Nanobody edits against a MurR/RpiR family transcriptional regulator

The starting design was a nanobody (VHH) that rested all three CDR loops on a MurR/RpiR family transcriptional regulator from Bacillota. Every structure and outcome here was computed rather than measured, and real binding may differ.

Target sequence, possibly a single domain: MQIIKTSVIENIKHNFEELFPAEKKTAQYILDHLEEVTLLNISQLAKKAHASEASIVRMAKHLGYNGFFQMRLLLSNDVA

Starting nanobody: EVQLVESGGGVVQPGGSLRLSCAASGFTSNILAMYWYRQAAGIERELIASISDDGDTRYVDSVKGRFTISRDNSENTMYLQMNSLRAEDTGLYYCAADEIGPGFETLSYWGQGTLVTVSS

In silico complex, binder last:
């Protein structure tokens, strides 16, 4: 996917309307709290975004990541 | 062990209908979503419909309005109702499912496929 140079932030924005309702809650929280989210584990993010851990993993998969850890790692690169 | 078993494929005339089933068993954690893919001869497998564990559905444009994905809460079985079938719908239809892994990764599983042939 390196031939498509899309950050996690841009990926969320471009795919936002295609996310399921539960996924949008986490996606919006990430966009509003970029630096904070890079420091959260999945349980903390779920609580803050009012979402389930399952919906967070599903959102990450929907965006093309293999799960929460990969997505957060790449987000950290974008924010740095 | 995780198993996905498709059924319901067959030969049908254009304009006809088929209902595919996918029976899922052996999962030890939450199923995040289930999917139908299809593969025509010489073409890469394509996602055509998905249903999340919350019941939300999504379809590619080529099947919208003709296909309906659904899931039976009590039987751990997913369905694909295919109406108004066309010759281009011919292909091998695969069930797939994602399970949440212990590291919050996605673990993906595939069935063996069921053949749908639309011919006059």
């Amino acid at each position: 996917m390196q031939i498509i140079k899309t950050s996690v932030i841009e990926n969320i924005k471009h795919n936002f309307e295609e996310l399921f309702p539960a996924e949008k809650k986490t996606a919006q929280y990430i966009l509003d709290h970029l630096e904070e989210v890079t420091l959260l584990n999945i349980s903390q993010l779920a609580k803050k975004a009012h979402a389930s851990e399952a919906s967070i993993v599903r959102m990450a998969k929907h965006l093309g990541y293999n799960g929460f850890f990969q997505m957060r790692l790449l987000l950290s690169n974008d924010v740095a | 062990e995780v198993q996905l078993v498709e059924s319901g494929g067959g030969v049908v005339q254009p304009g006809g209908s088929l209902r595919l089933s996918c029976a899922a068993s052996g999962f030890t954690s939450n199923i995040l979503a289930m999917y139908w893919y299809r593969q025509a001869a010489g073409i890469e497998r394509e996602l055509i419909a998905s249903i999340s564990d919350d019941g939300d559905t999504r379809y590619v444009d080529s099947v919208k309005g003709r296909f309906t994905i659904s899931r039976d809460n009590s039987e751990n079985t997913m369905y694909l109702q295919m109406n108004s079938l066309r010759a281009e719908d011919t292909g091998l239809y695969y069930c797939a499912a994602d399970e949440i892994g212990p590291g919050f990764e996605t673990l993906s599983y595939w069935g063996q496929g069921t053949l749908v042939t639309v011919s006059s």

Numbering runs sequentially along each chain, with no antibody scheme. In CDR1, L32 lay against target A54 and V57. In CDR2, D53 and D54 formed salt bridges with target R58, while binder S52, D56 and R58 gathered around target F20. Binder R58 also hydrogen bonded to the backbone of target E18.

In CDR3, D98 paired with target K61, I100 met target V57, and F104 covered target I42, E53 and V57. Main-chain hydrogen bonds joined binder F104 to target F68 and binder T106 to target N66. Each candidate was built from the template, the best design up to that point.

1. Looked at S52D+R58L+E105Y. Predicted call: reduced binding. In the template, S52 touched target F20 and R58, binder R58 held target E18, and E105 only brushed the surface. The candidate could not be placed reliably. Leucine cannot donate the side-chain hydrogen bond to target E18, which was one possible cost among the combined edits.

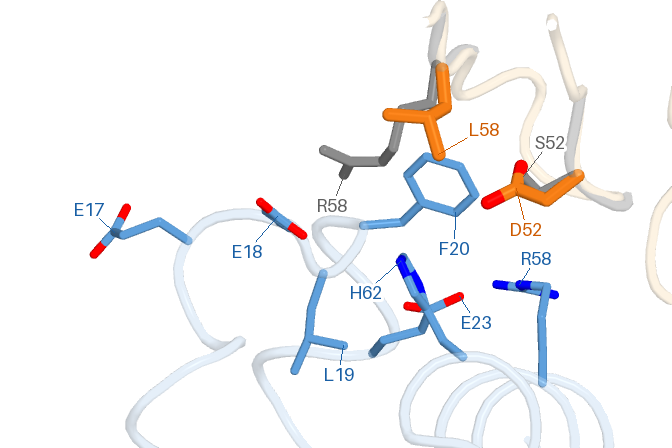
R58L+S52D laid onto the template's pose near target E18, F20 and R58, with old side chains gray, new ones orange and target residues blue. Here and below, any dashes link polar atoms that lie close in one sampled model; a bond that most other predictions lack is treated as absent in the text.

2. Variant L32Y+I100L gave roughly predicted parity in affinity. Position 32 kept target V57 and traded target A54 for R58, while L100 picked up target A54 alongside V57. Binder F104 lost its contact with target V57. The same helical patch stayed covered, which may explain the even result, and the template was unchanged.

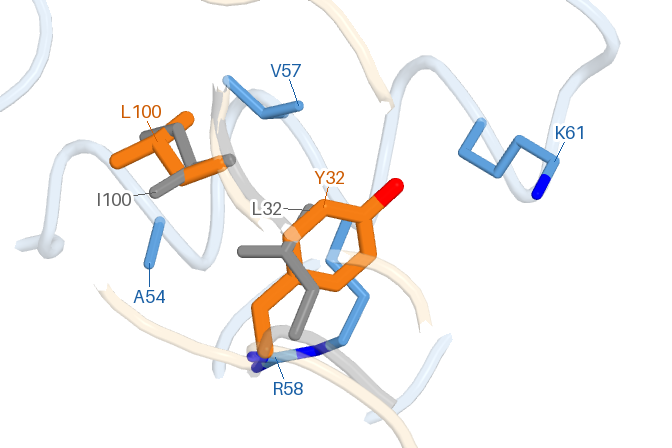
L32Y+I100L beside target A54, V57, R58 and K61.

3. The binder was altered by D53T+R58Y+F104Y, and its modelled grip loosened. No dependable pose emerged. Threonine removed the charge that D53 had paired with target R58, and tyrosines replaced both the arginine at target E18 and the phenylalanine on target I42 and V57. Any of these could have contributed.

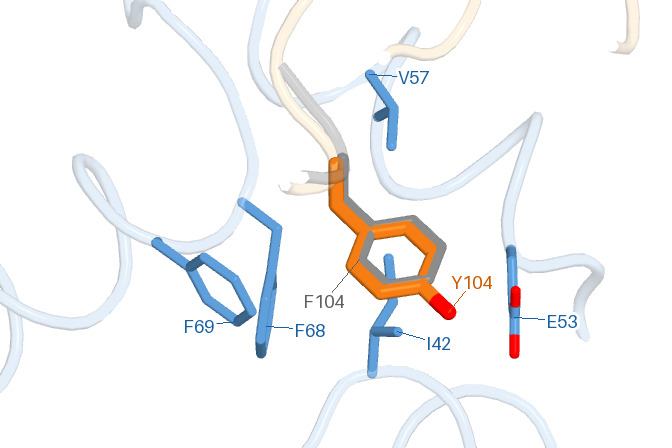
F104Y among target I42, E53, V57 and F68.

4. After L32R+S52Q+R58Q, the binder showed a large predicted loss in affinity relative to the template. Its placement was uncertain. L32R put a positive charge where leucine had met nonpolar target A54 and V57, close to target R58, plausibly a poor match. The glutamines enlarged one neighbor of target F20 and neutralized another beside acidic target E18.

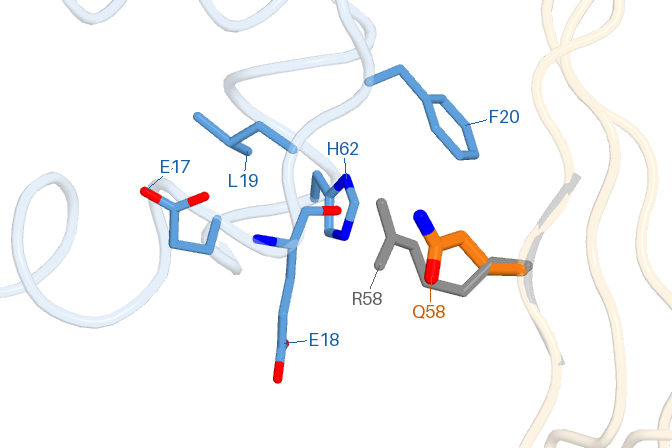
R58Q laid onto the template's pose near target E17, E18 and F20.

5. Logged L32G+A33E+I100W against the template: predicted far worse. L32 and I100 had both rested on target V57, and A33 had grazed target R58. With no trustworthy new pose, the cause remained open. Stripping one aliphatic side chain, greatly enlarging the other and adding a charge may have spoiled the fit to the helix.

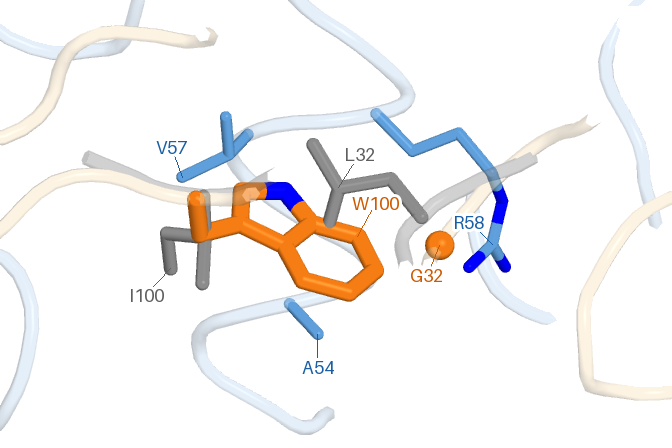
I100W+L32G laid onto the template's pose by target A54, V57 and R58.

6. Looked at R58K alone. Predicted call: enhanced binding. Lysine still lay against target E18 and F20, though without arginine's hydrogen bond to the target E18 backbone. Elsewhere, binder Y35 gained a hydrogen bond to target H62. The slimmer cation may have let this face settle more comfortably. This candidate became the template.

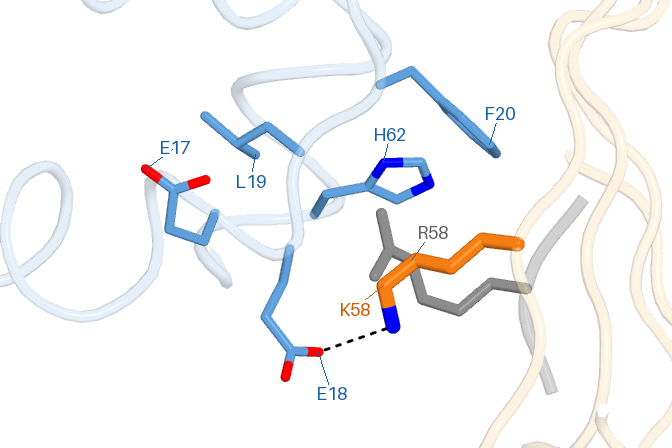
R58K with target E18, F20 and H62.

7. Variant S52D+K58R+I100A gave a large predicted loss in affinity. No pose was well defined. Besides undoing the lysine edit, it put a carboxylate in the serine's place against target F20 and R58, and shortened the side chain reaching target V57. Burying that charge or losing nonpolar contact could each have been costly.

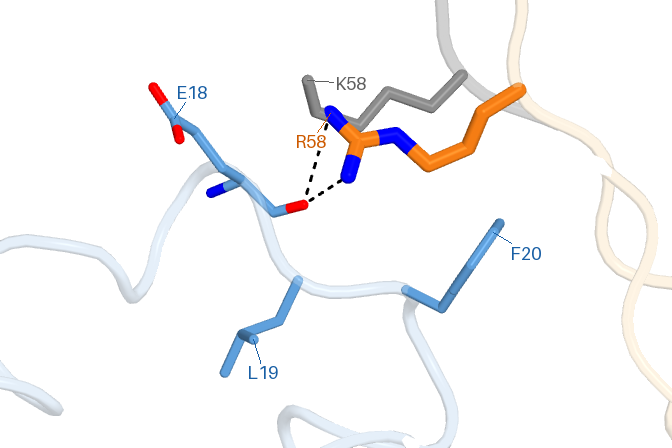
K58R next to target E18, L19 and F20.

8. The binder was altered by D54E+I100L+G103Y, and its modelled grip tightened. E54 kept the salt bridge to target R58 with a longer reach, and L100 stayed on target V57. G103 had skimmed target F69, whereas Y103 made no stable contact. Binder E105 now settled against target N66. These modest shifts did not single out a cause, and all three edits entered the template.

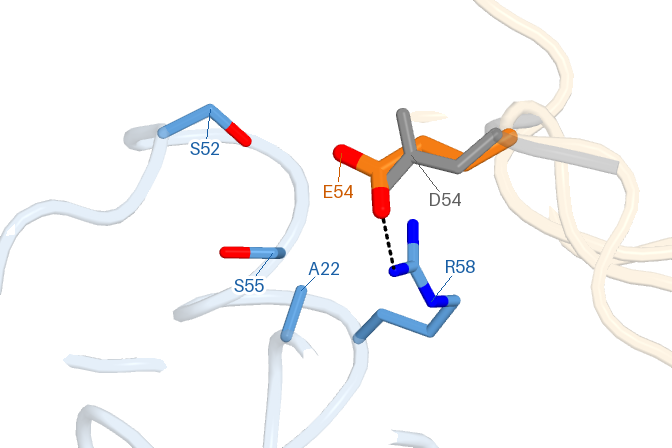
D54E near target A22, S52, S55 and R58.

9. After N30I+T106S, the binder showed a predicted gain in affinity over the template. Position 30 only grazed target A54 before and after. Serine, like threonine, lay against target K61 and kept the main-chain bond to target N66, so the contacts did not explain the gain. Both edits were carried forward.

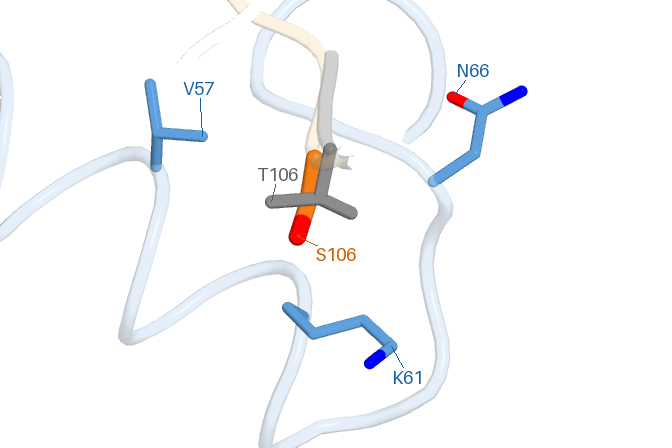
T106S beside target V57, K61 and N66.

10. Logged K58R against the template: predicted about equivalent. In this template, lysine did hydrogen bond to the backbone of target E18. Arginine lacked that bond but still touched target E18 and F20. Lysine's advantage in candidate 6 therefore seemed to depend on the surrounding sequence. K58 was retained.

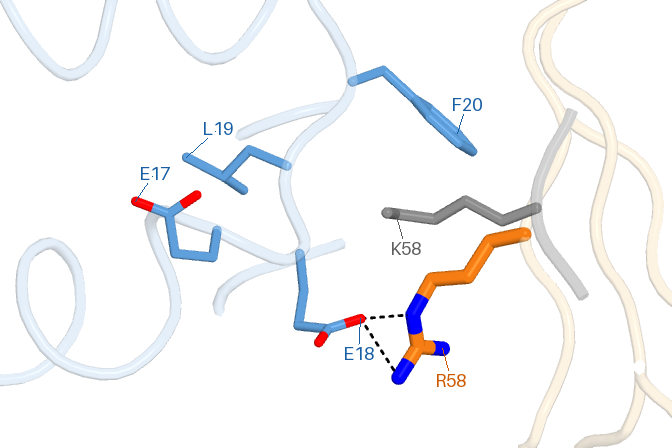
K58R with target E17, E18, L19 and F20.

11. Looked at L32I+D56S+K58R. Predicted call: reduced binding. I32 kept target A54, V57 and R58 and added a backbone hydrogen bond to the last. Binder R58 formed a salt bridge with target E18 in place of the backbone bond, and A33 reached target R58. However, position 56 lost target P21 and F104 lost target V57. Those losses may have outweighed the new contacts.

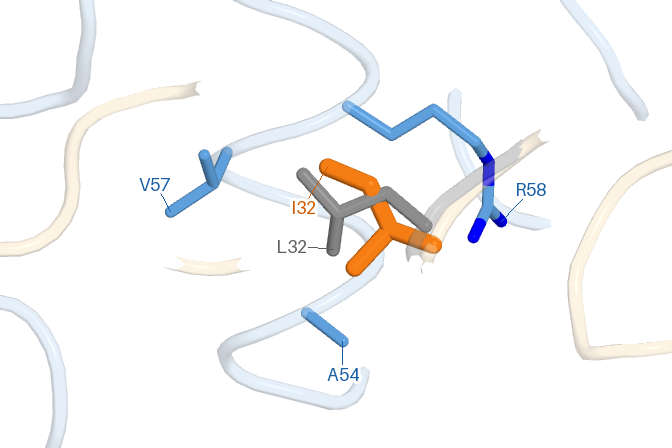
L32I against target A54, V57 and R58.

12. Variant S50Q+D53T+S108D gave a large predicted loss in affinity. Q50 made fuller contact with target F20, and D108 turned a hydrogen bond with target K61 into a salt bridge. T53, though, scarcely reached target R58, where aspartate had formed a salt bridge. That lost pairing was a likely cause, consistent with candidate 3, although D53T was never tested alone.

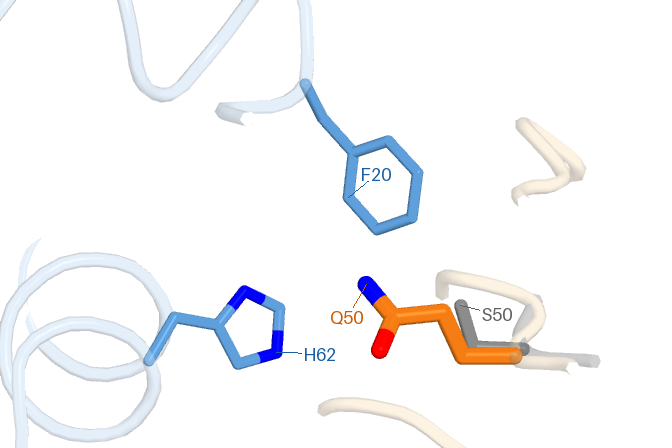
S50Q near target F20 and H62.

13. The binder was altered by Y35Q+K58Y+F104M, and its modelled grip loosened sharply. Q35 gave up the hydrogen bond to target H62. Y58 still touched target E18 and F20, but without the charge or the backbone bond. M104 preserved phenylalanine's contacts with target I42, V57 and F68. The visible losses were polar, though removing the aromatic ring may also have mattered.

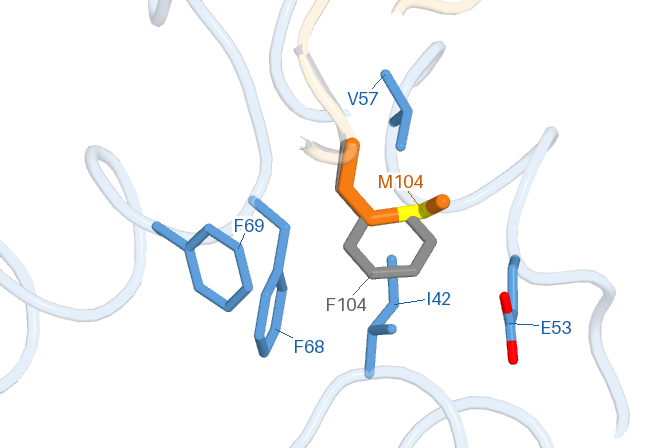
F104M among target I42, V57, F68 and F69.

14. After S106Q, the binder showed a large predicted loss in affinity relative to the template. Serine had sat against target K61 while its backbone bonded to target N66, and the glutamine variant had no reliable placement. Main-chain pairing draws two chains close, so there was probably little room for a longer side chain.

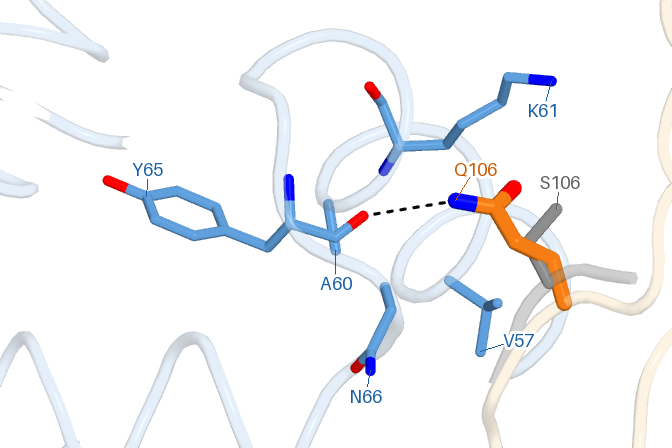
S106Q with target A60, K61, Y65 and N66.

15. Logged D56I+F104M+E105R against the template: predicted far worse. D56 had touched target F20 and P21, F104 target I42 and V57, and E105 target N66. The new contacts could not be assigned. Removing acids and adding arginine may have been unfavorable on a face bearing target R58 and K61, and the ring at binder position 104 was also gone.

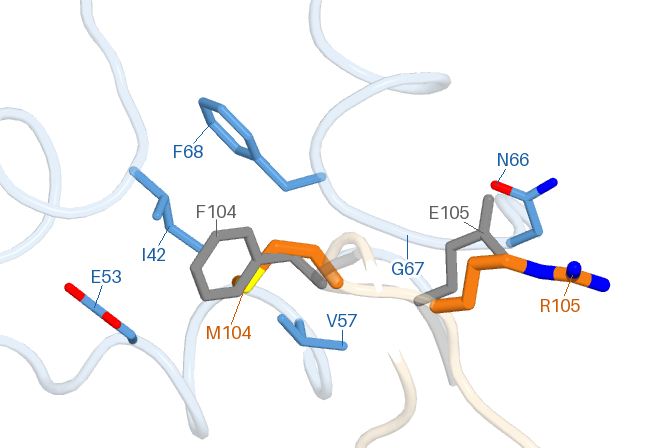
F104M+E105R laid onto the template's pose near target I42, V57, N66 and F68.

16. Looked at T57R+E105D. Predicted call: little change in binding. Position 57 remained at the fringe of target F20. The shorter D105 only brushed target N66, where glutamate had rested, while binder K58 gained a salt bridge with target E18. These changes may have offset each other, and neither edit was kept.

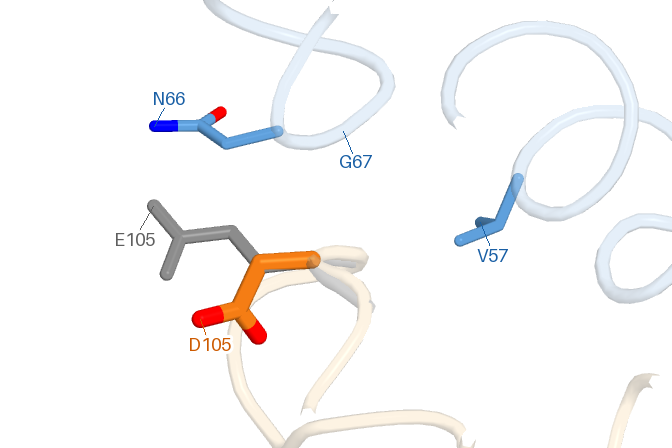
E105D beside target V57, N66 and G67.

17. Variant S50Y+S52Y+K58L gave a large predicted loss in affinity. All three positions had bordered target F20, and no convincing pose remained. Tyrosines in place of small serines may have crowded that ring, while leucine could offer target E18 neither a positive charge nor a side-chain hydrogen bond.

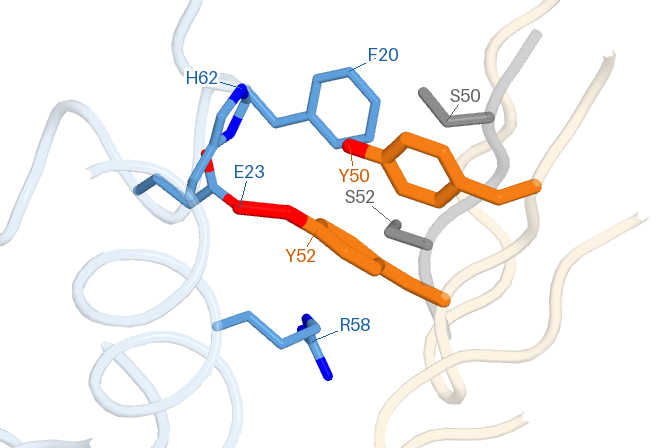
S52Y+S50Y around target F20, E23, R58 and H62.

18. The binder was altered by I30M+L32Y+F104M, and its modelled grip loosened greatly. M30 gained contact with target A54 as Y32 left it. M104 still met target I42 and V57 but lost the main-chain bond to target F68. Binder Y35 also lost target H62, and D56 lost target P21. Since L32Y had been tolerated in candidate 2, F104M was a plausible contributor, though never isolated.

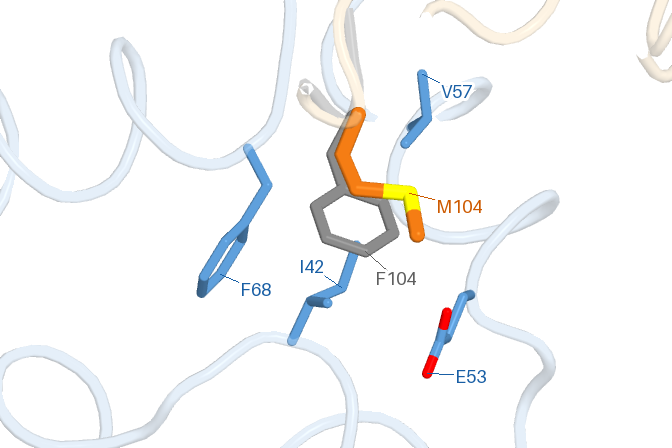
F104M with target I42, E53, V57 and F68.

19. After S106D, the binder showed a large predicted loss in affinity relative to the template. The pose was too uncertain to show whether serine's contacts with target K61 and N66 survived. A nearby lysine was evidently not enough to favor an acid. Taken with glutamine, threonine and serine, this suggested a tight site suited to a small, neutral hydroxyl side chain.

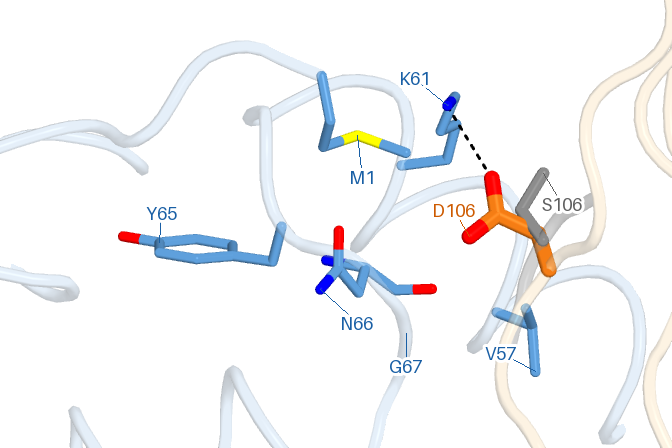
S106D near target K61, Y65, N66 and G67.

The best design overall was candidate 9, carrying N30I+D54E+R58K+I100L+G103Y+T106S. It was predicted to bind far better than the start, with moderate confidence in the modelled interface.

Final nanobody: EVQLVESGGGVVQPGGSLRLSCAASGFTSIILAMYWYRQAAGIERELIASISDEGDTKYVDSVKGRFTISRDNSENTMYLQMNSLRAEDTGLYYCAADELGPYFESLSYWGQGTLVTVSS

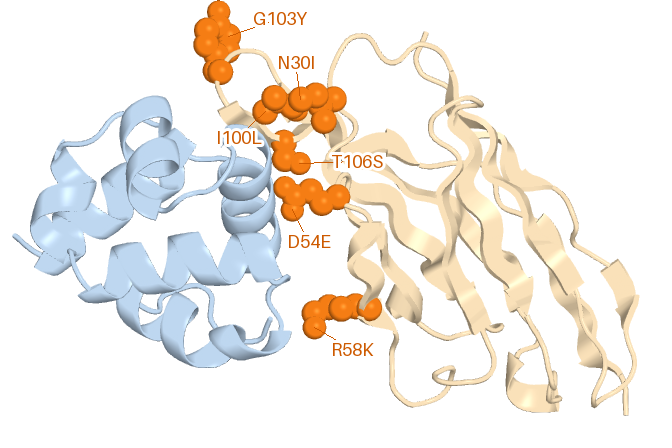
The whole final complex, with the target pale blue, the binder pale orange and side chains that differ from the start as orange spheres.

Against this target, the predictions favored acids at binder positions 53 and 54 facing target R58, and at 98 facing target K61. They favored nonpolar cover for target A54, V57 and I42, supplied by binder L32, L100 and F104. Around target F20 and E18, the preferred arrangement had small serines at binder 50 and 52, aspartate at 56 and a cation at 58, where lysine matched or beat arginine. Binder Y35 and S108 added hydrogen bonds to target H62 and K61, and the backbone at binder 104 and 106 paired with target F68 and N66.

The clearest things to avoid were glutamine and aspartate at binder 106, each tested alone, where serine or threonine fitted. Combined edits argued less directly against removing binder D53 or Y35, replacing F104, putting glycine or arginine at 32, neutralizing 58, or crowding target F20. Extra contacts alone did not ensure better predicted binding.